Reading nanobody changes against holo-[acyl-carrier-protein] synthase

The target, bacterial holo-[acyl-carrier-protein] synthase: MLGIDMVNVERIELAIKRRERFLYRVFSPEEIEEVKNRKKFYEALAGKFACKEAVIKALGGGLSPKDISVMHREDGSPYIILSDRARKKFESFMVNSIVVSISHDGGFAIAVAMLEKEVI

The starting nanobody binder, numbered sequentially along its chain: QVQLQESGGGLVQAGGSLRLSCAASGSTFSILYMGWYRQAPGKEREFVAGISSSGITNYADSVKGRFTISRDNAKNTVYLQMNSLKPEDTAVYYCAVAIYLVAGLGLSDPRQYDYWGQGTQVTVSS

This is the structural model for those sequences.
């Protein structure tokens, strides 16, 4: 129901530079396109990776980073695209929302994810 | 992209019933949420009911107990059974679907929904 992850930006950068396949194995085309022209490209990718891992932990594991795509609306708020596998896990908790927060500092990205039922 | 087709609107006497349908086509992804909104003349569009693919539902207080939302996942179709209709229910009813999960939002926030239908008129006469 709750997940947290912290990612070293330099380690993401090195992994991608050493093997470009890592980029395409972890991130969807849409995620890469969103950030490809960013000055802080690797920092942005590290934030997405931390968020993916936090969401996977909140869902109880058994998913890969590509099962969770982390995108942003025009106002900068995040939204999540779930694979069919991830969606089935999400629905199994009988909840209807995922709250996420992403922060960067000191060469690290951190993310938290929590499953939540909307209250009316 | 995703196209939504509403049907089932019309004119009905107060106390009567109608069933709205909305079929979604053109989606390459499973639809996460489906919902109904309505807009009466001179008023803002308001949430009526929403349903997740696992069957979690939410209703506006004004329709709770009278309206029932359901969906057929195989047909990507959502239904709204409207019973005990009142003149206040007169509005254009809009179908909406969500493919993407907006973080922090659930079934009732219109910002959650990615695609909207053109609407079907429901008129309840006294």
């Amino acid at each position: 129901m709750l997940g947290i992850d912290m990612v070293n930006v330099e380690r993401i950068e090195l992994a991608i530079k050493r093997r470009e396949r890592f980029l395409y194995r972890v991130f969807s085309p849409e995620e890469i396109e969103e950030v490809k022209n960013r000055k802080k490209f690797y920092e942005a990718l590290a934030g997405k990776f931390a968020c993916k891992e936090a969401v996977i932990k909140a869902l109880g594991g058994g998913l890969s980073p590509k099962d969770i795509s982390v995108m942003h609306r025009e106002d900068g708020s995040p939204y999540i695209i779930l694979s069919d596998r991830a969606r089935k896990k999400f629905e199994s908790f009988m909840v209807n929302s995922i709250v996420v927060s992403i922060s960067h500092d000191g060469g690290f990205a951190i993310a938290v994810a929590m499953l939540e039922k909307e209250v009316i | 992209q995703v196209q939504l087709q509403e049907s089932g609107g019309g004119l009905v006497q107060a106390g009567g019933s109608l069933r709205l349908s909305c079929a979604a086509s053109g989606s390459t992804f499973s639809i996460l949420y489906m919902g109904w909104y309505r807009q009466a003349p001179g008023k803002e569009r308001e949430f009526v009911a929403g349903i997740s693919s696992s069957g979690i539902t939410n209703y506006a207080d004004s329709v709770k107990g009278r309206f029932t939302i359901s969906r057929d996942n195989a047909k990507n179709t959502v239904y709204l059974q409207m019973n005990s209709l009142k003149p206040e229910d007169t509005a254009v009813y809009y179908c909406a679907v969500a493919i993407y999960l907006v973080a922090g939002l659930g079934l009732s926030d219109p910002r959650q929904y990615d695609y909207w239908g053109q609407g079907t008129q429901v008129t309840v006469s006294s």

All structures and binding effects here are model predictions, so experiments might show something different.

Round 1. What does p.Phe29Ser do in the binder's CDR1 loop? Prediction: the change is helpful and is carried forward. Neither the aromatic ring nor the small polar serine makes steady contact with the target, so contacts do not explain the gain.

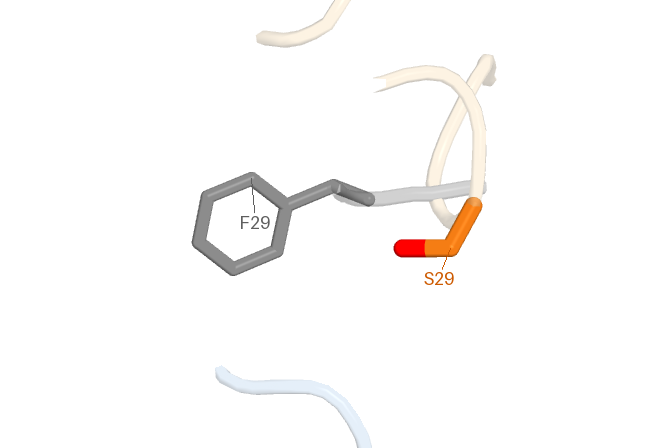
p.Phe29Ser, with no target residue near enough to draw; close-ups show the old side chain in gray, the new in orange and target residues in blue. Throughout, dashed lines are the polar contacts of just the one model drawn; only those that persist from model to model count as bonds in the text.

Round 2. How does p.Val102Phe fare in CDR3? Prediction: affinity decreases, and valine stays. Valine rests against target Arg73 and Tyr79. The variant has no reliable pose, so poor room for the larger ring is only a possible explanation.

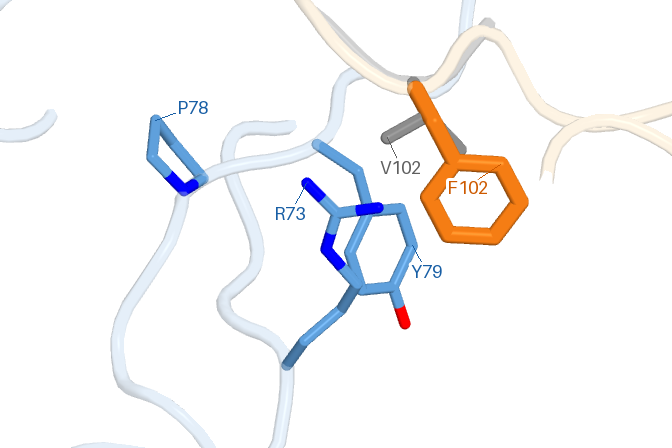
p.Val102Phe near target Arg73, Pro78 and Tyr79.

Round 3. What about its neighbor, with p.Leu101Tyr? Prediction: the change is very harmful and is dropped. Leucine pairs its backbone with target Ile80 and nestles against target Phe90 and Ile98. The variant cannot be placed with confidence, but this greasy site plausibly suits leucine better than a longer ring with a polar tip.

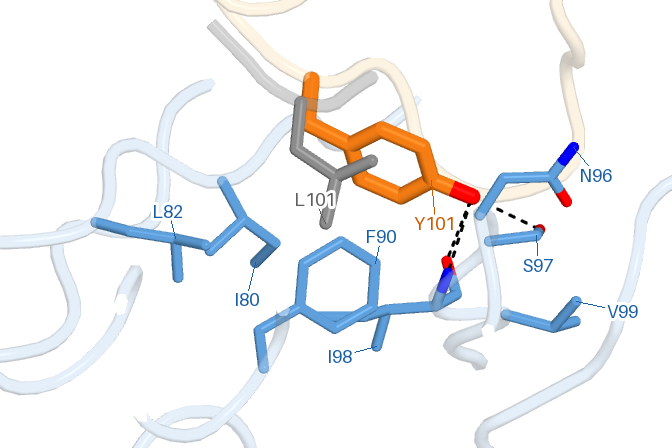
p.Leu101Tyr near target Ile80, Phe90 and Ile98.

Round 4. What follows from p.Ser54Tyr in CDR2? Prediction: affinity falls against the best design so far, which keeps serine. Serine lies against target Met94. The tyrosine variant's pose is uncertain, leaving the cause open.

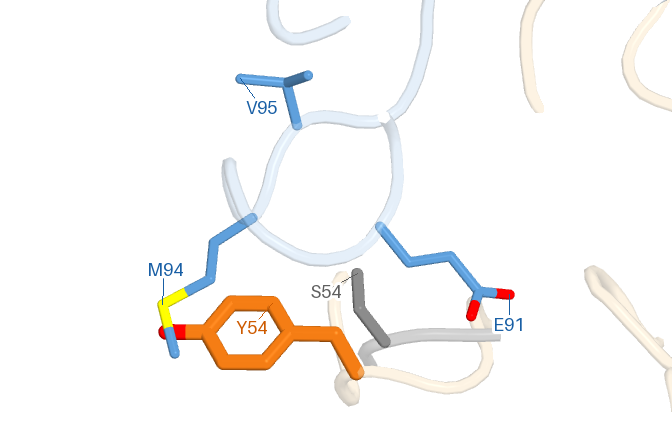
p.Ser54Tyr near target Glu91, Met94 and Val95.

Round 5. Does p.Gly106Asn in CDR3 make a difference? Prediction: it is harmful, so glycine remains. Glycine only grazes target Asn96 and Ser97, and asparagine only grazes target Glu118. With so little contact either way, the loop may depend on glycine's backbone freedom.

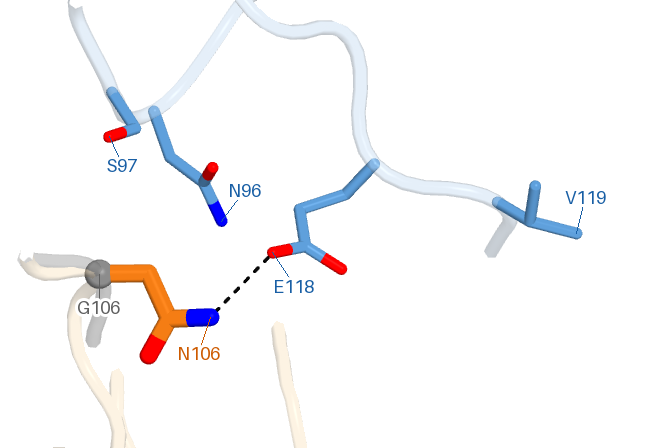
p.Gly106Asn near target Asn96, Ser97 and Glu118.

Round 6. What happens when p.Ser54Tyr is combined with p.Asn58Leu in CDR2? Prediction: affinity increases, and both changes are kept. Position 54 leaves target Met94 to lie against target Glu91 and hydrogen-bond to it through the backbone, while binder Ser52 also gains a bond to Glu91. Where Asn58 merely brushed target Glu118 and Ile120, the nonpolar leucine packs against both. Since tyrosine alone was unfavorable, leucine seems important to the pair, though it is not tested by itself.

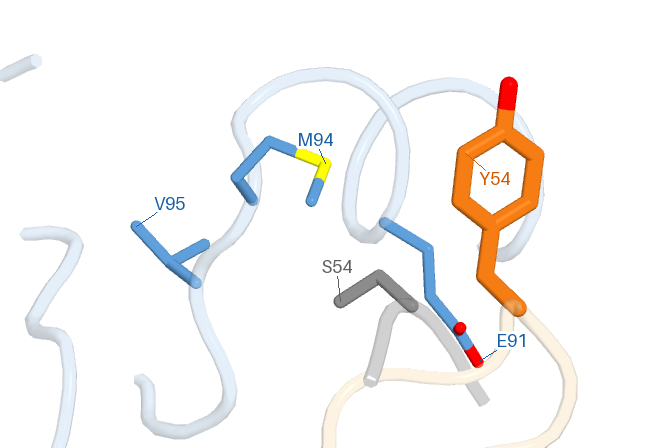
p.Ser54Tyr, one of this round's two changes, near target Glu91, Met94 and Val95.

Round 7. How do p.Ala103Tyr and p.Gly104His fare together in CDR3? Prediction: the pair is harmful and is set aside. Alanine and glycine pair their backbones with target Pro78 and Ile98, respectively. In the variant the pose shifts: Tyr103 takes over the Ile98 bond and packs among target Ile80, Leu82, Phe90 and Ile98, while His104 makes only glancing contacts. Binder Ser52 and Ser53 lose bonds to target Glu91. The added bulk may displace the loop, but neither change can be blamed alone.

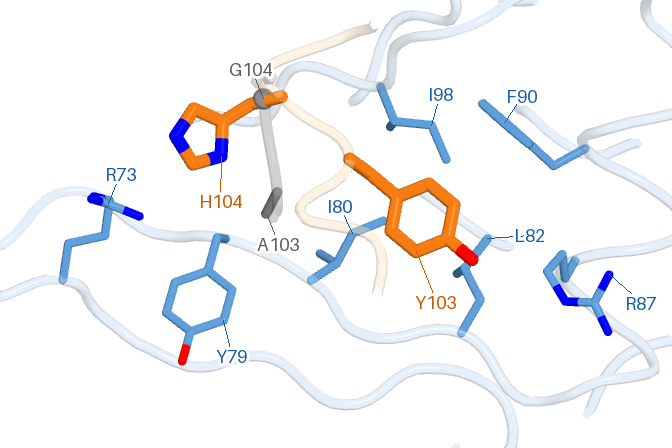
p.Ala103Tyr and p.Gly104His near target Tyr79, Ile80, Leu82, Phe90 and Ile98, with the old binder laid onto the new pose.

Round 8. What does p.Leu107Lys bring to CDR3? Prediction: affinity drops sharply, and leucine stays. Leucine packs against target Asn96, and its backbone bonds to target Glu118. Lysine has only a backbone bond to Asn96, and binder Tyr33, Phe47 and Leu105 each lose a contact. A long, charged side chain seems a poor substitute for this nonpolar packing.

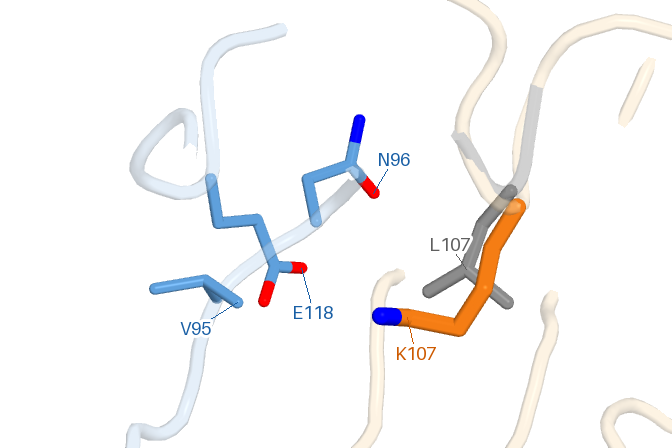
p.Leu107Lys near target Val95, Asn96 and Glu118.

Round 9. How does the binder respond to p.Asp114Gln in CDR3? Prediction: the change is helpful and joins the best design so far. Aspartate forms a salt bridge with target Arg73, whereas neutral glutamine has no steady target contact. Binder Val102 gains packing against Arg73, so releasing the arginine may let it settle more favorably. A salt bridge is not automatically worth keeping.

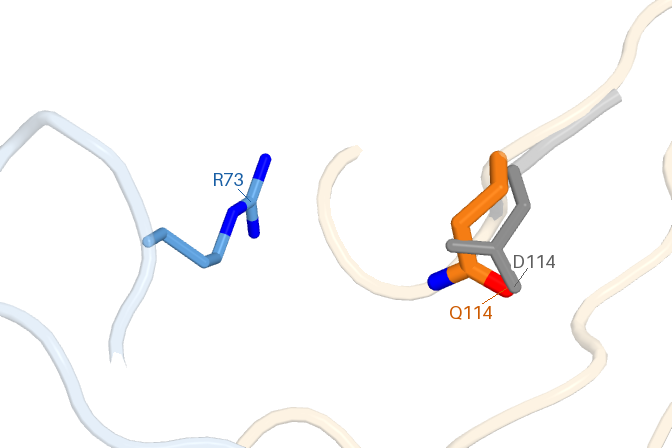
p.Asp114Gln near target Arg73.

Round 10. What is the effect of p.Leu105Asp in CDR3? Prediction: affinity decreases, so the change is discarded. Both residues bond to target Ser97 through their backbone, and the new charge finds no partner. Binder Tyr54 and Leu101 gain some packing, but Ser52 and Ser53 lose bonds to target Glu91, so the cost may be indirect.

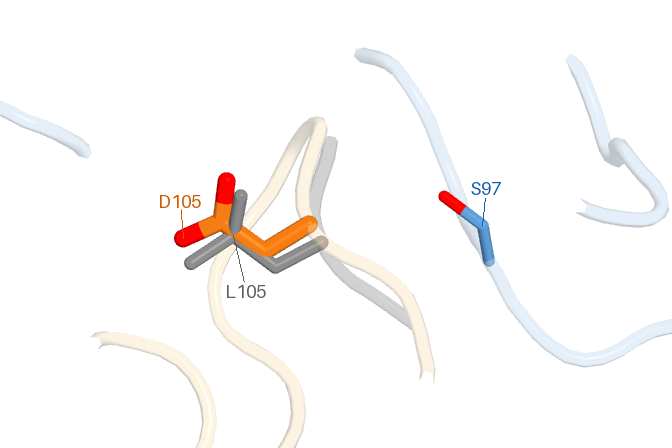
p.Leu105Asp near target Ser97.

Round 11. Next door, what comes of p.Gly106Pro? Prediction: it is very harmful, and glycine is retained. Proline turns glycine's faint contacts into packing against target Glu118, yet binder Ser52 and Ser53 lose bonds to target Glu91. Both asparagine and proline restrict the backbone more than glycine does, which supports the idea that this position needs flexibility.

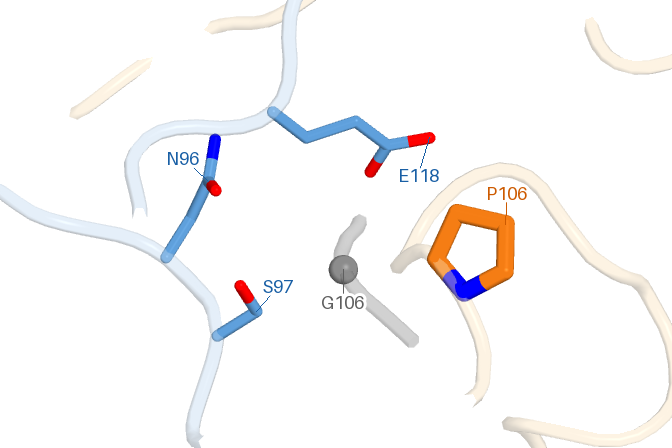
p.Gly106Pro near target Asn96, Ser97 and Glu118.

Round 12. How does p.Leu107Asn compare with the best design so far? Prediction: affinity is lower, and leucine again stays. Asparagine preserves the packing on target Asn96 and the backbone bond to target Glu118, and adds a hydrogen bond to Asn96. The contacts do not explain the loss, although this result and the lysine result both suggest a preference for a nonpolar side chain.

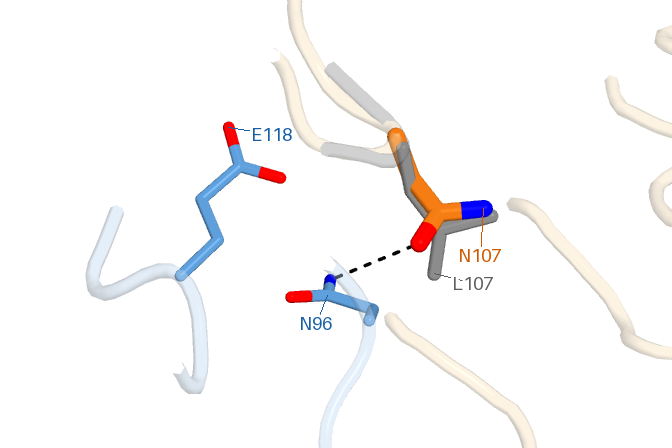
p.Leu107Asn near target Asn96 and Glu118.

Round 13. Back in CDR1, what does p.Leu32Arg do? Prediction: the change is strongly harmful and is not kept. Leucine leans on Arg87 in a target helix. Arginine could bring two positive charges together there, but without a trustworthy pose this remains a guess.

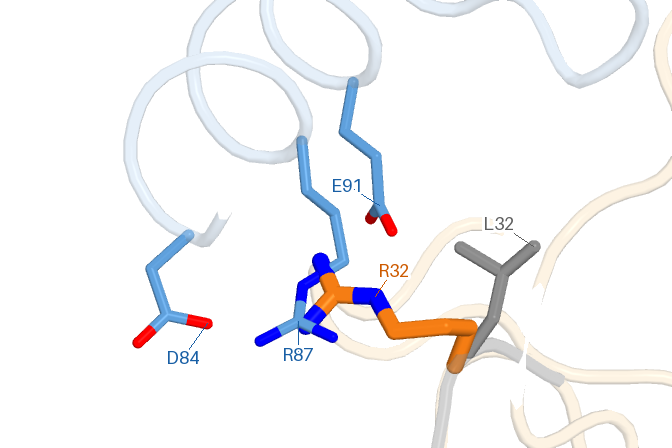
p.Leu32Arg near target Asp84, Arg87 and Glu91, with the variant laid onto the earlier design's pose.

Round 14. And p.Tyr33Leu, one position along? Prediction: affinity falls steeply, so tyrosine remains. Tyrosine both packs against target Asn96 and hydrogen-bonds to its backbone. Leucine keeps the packing but has no hydroxyl for the bond, and binder Ser53 and Tyr54 lose contacts with the target helix. The site appears to need both of tyrosine's roles.

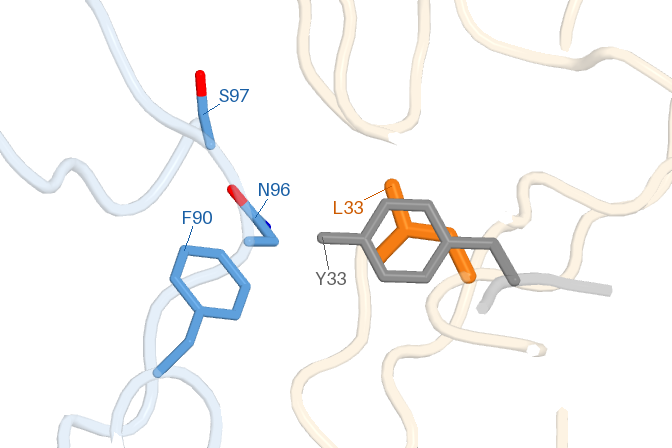
p.Tyr33Leu near target Phe90, Asn96 and Ser97.

Round 15. What happens with p.Tyr54Gly in CDR2? Prediction: the change is harmless but brings no clear gain, so tyrosine stays. Glycine gives up packing on target Arg87, Lys88 and Glu91 while keeping the backbone bond to Glu91. Binder Ser52 and Ser53 lose bonds, while Ile56 and Leu101 find new packing. The ring therefore seems dispensable in this setting.

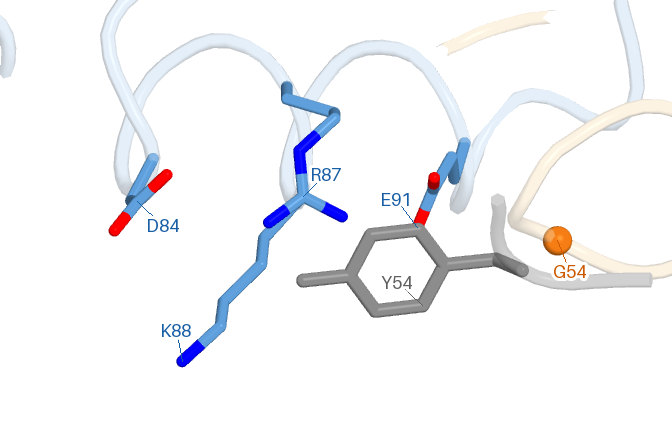
p.Tyr54Gly near target Arg87, Lys88 and Glu91.

Round 16. What do p.Tyr33Gln in CDR1 and p.Tyr59Val in CDR2 do together? Prediction: affinity decreases greatly, and neither is kept. Gln33 retains the bond to the backbone of target Asn96 but loses the packing, the reverse of leucine. Position 59 barely reaches target Ile120 with either residue. The result fits a double role for Tyr33, though the valine may share the blame.

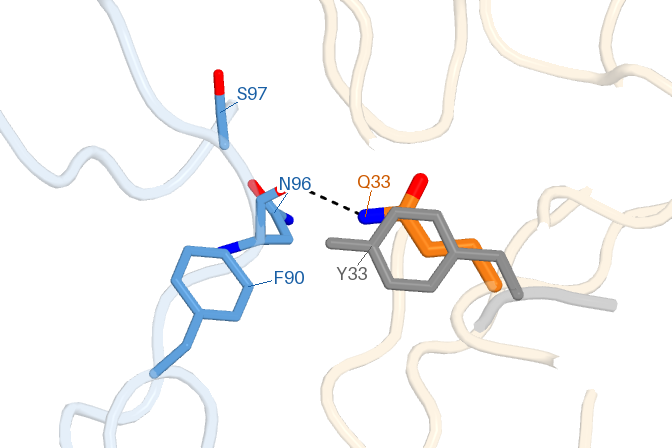
p.Tyr33Gln, one of this round's two changes, near target Phe90, Asn96 and Ser97.

Round 17. How does p.Ser52Arg fare in CDR2? Prediction: affinity is about unchanged, and serine stays. Serine hydrogen-bonds to target Glu91, while the longer arginine packs against it and bonds to the backbone of target Glu91, Phe93 and Val95. Binder Ser53 and Tyr54 lose helix contacts, which may cancel the gain.

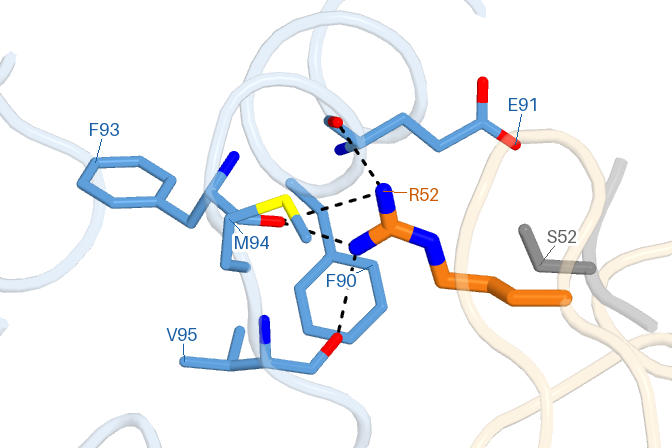
p.Ser52Arg near target Glu91, Phe93 and Val95.

Round 18. What is the result of p.Ser53Glu, also in CDR2? Prediction: the change is helpful and is adopted. Serine bonds to target Glu91 through both side chain and backbone. Glutamate keeps the backbone bond and forms a salt bridge with target Arg87. That attraction apparently outweighs the nearby negative charge of Glu91 and the loss of binder Tyr54's packing on Arg87.

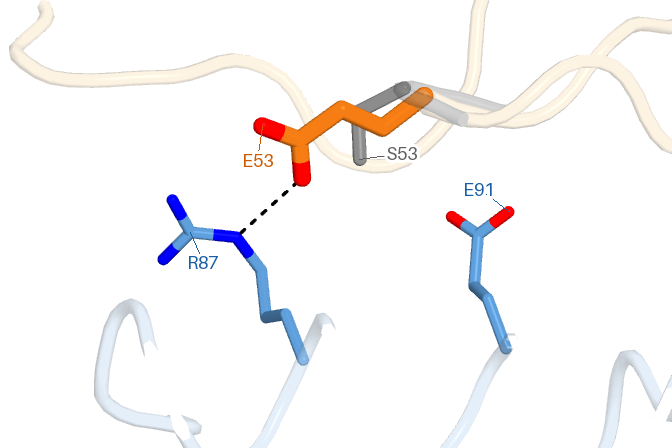
p.Ser53Glu near target Arg87 and Glu91.

The best design overall carries p.Phe29Ser, p.Ser53Glu, p.Ser54Tyr, p.Asn58Leu and p.Asp114Gln. Its predicted affinity is far higher than that of the starting nanobody, and its interface is modelled with confidence.

Final sequence: QVQLQESGGGLVQAGGSLRLSCAASGSTSSILYMGWYRQAPGKEREFVAGISEYGITLYADSVKGRFTISRDNAKNTVYLQMNSLKPEDTAVYYCAVAIYLVAGLGLSDPRQYQYWGQGTQVTVSS

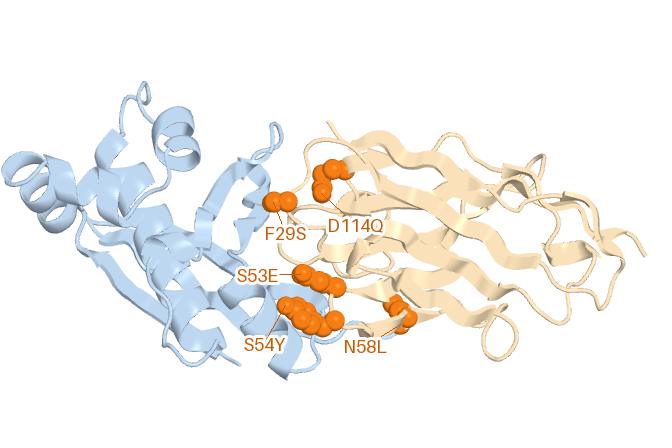
The whole final complex, with the target in pale blue, the binder in pale orange and side chains that differ from the start as orange spheres.

For this target, the predictions favor a CDR3 whose backbone bonds to the strand residues Pro78, Ile80, Ser97 and Ile98. In the binder, that goes with leucine at 101 against target Phe90 and Ile98, compact residues at 102 to 104, leucine over aspartate at 105, and a flexible glycine at 106. Target Asn96 is best served by binder Tyr33, which supplies both a ring and a hydrogen bond, alongside nonpolar Leu107.

At the target helix, the predictions favor binder Leu32 and an acidic residue at 53 beside Arg87, with more latitude at 52 and 54. They also favor binder Leu58 against target Glu118 and Ile120, as tested alongside Tyr54, neutral glutamine at 114 and, for reasons unclear, serine at 29. They argue against added bulk at binder positions 101 to 104, replacing Gly106 or Tyr33, polar residues at 107 and a positive charge at 32.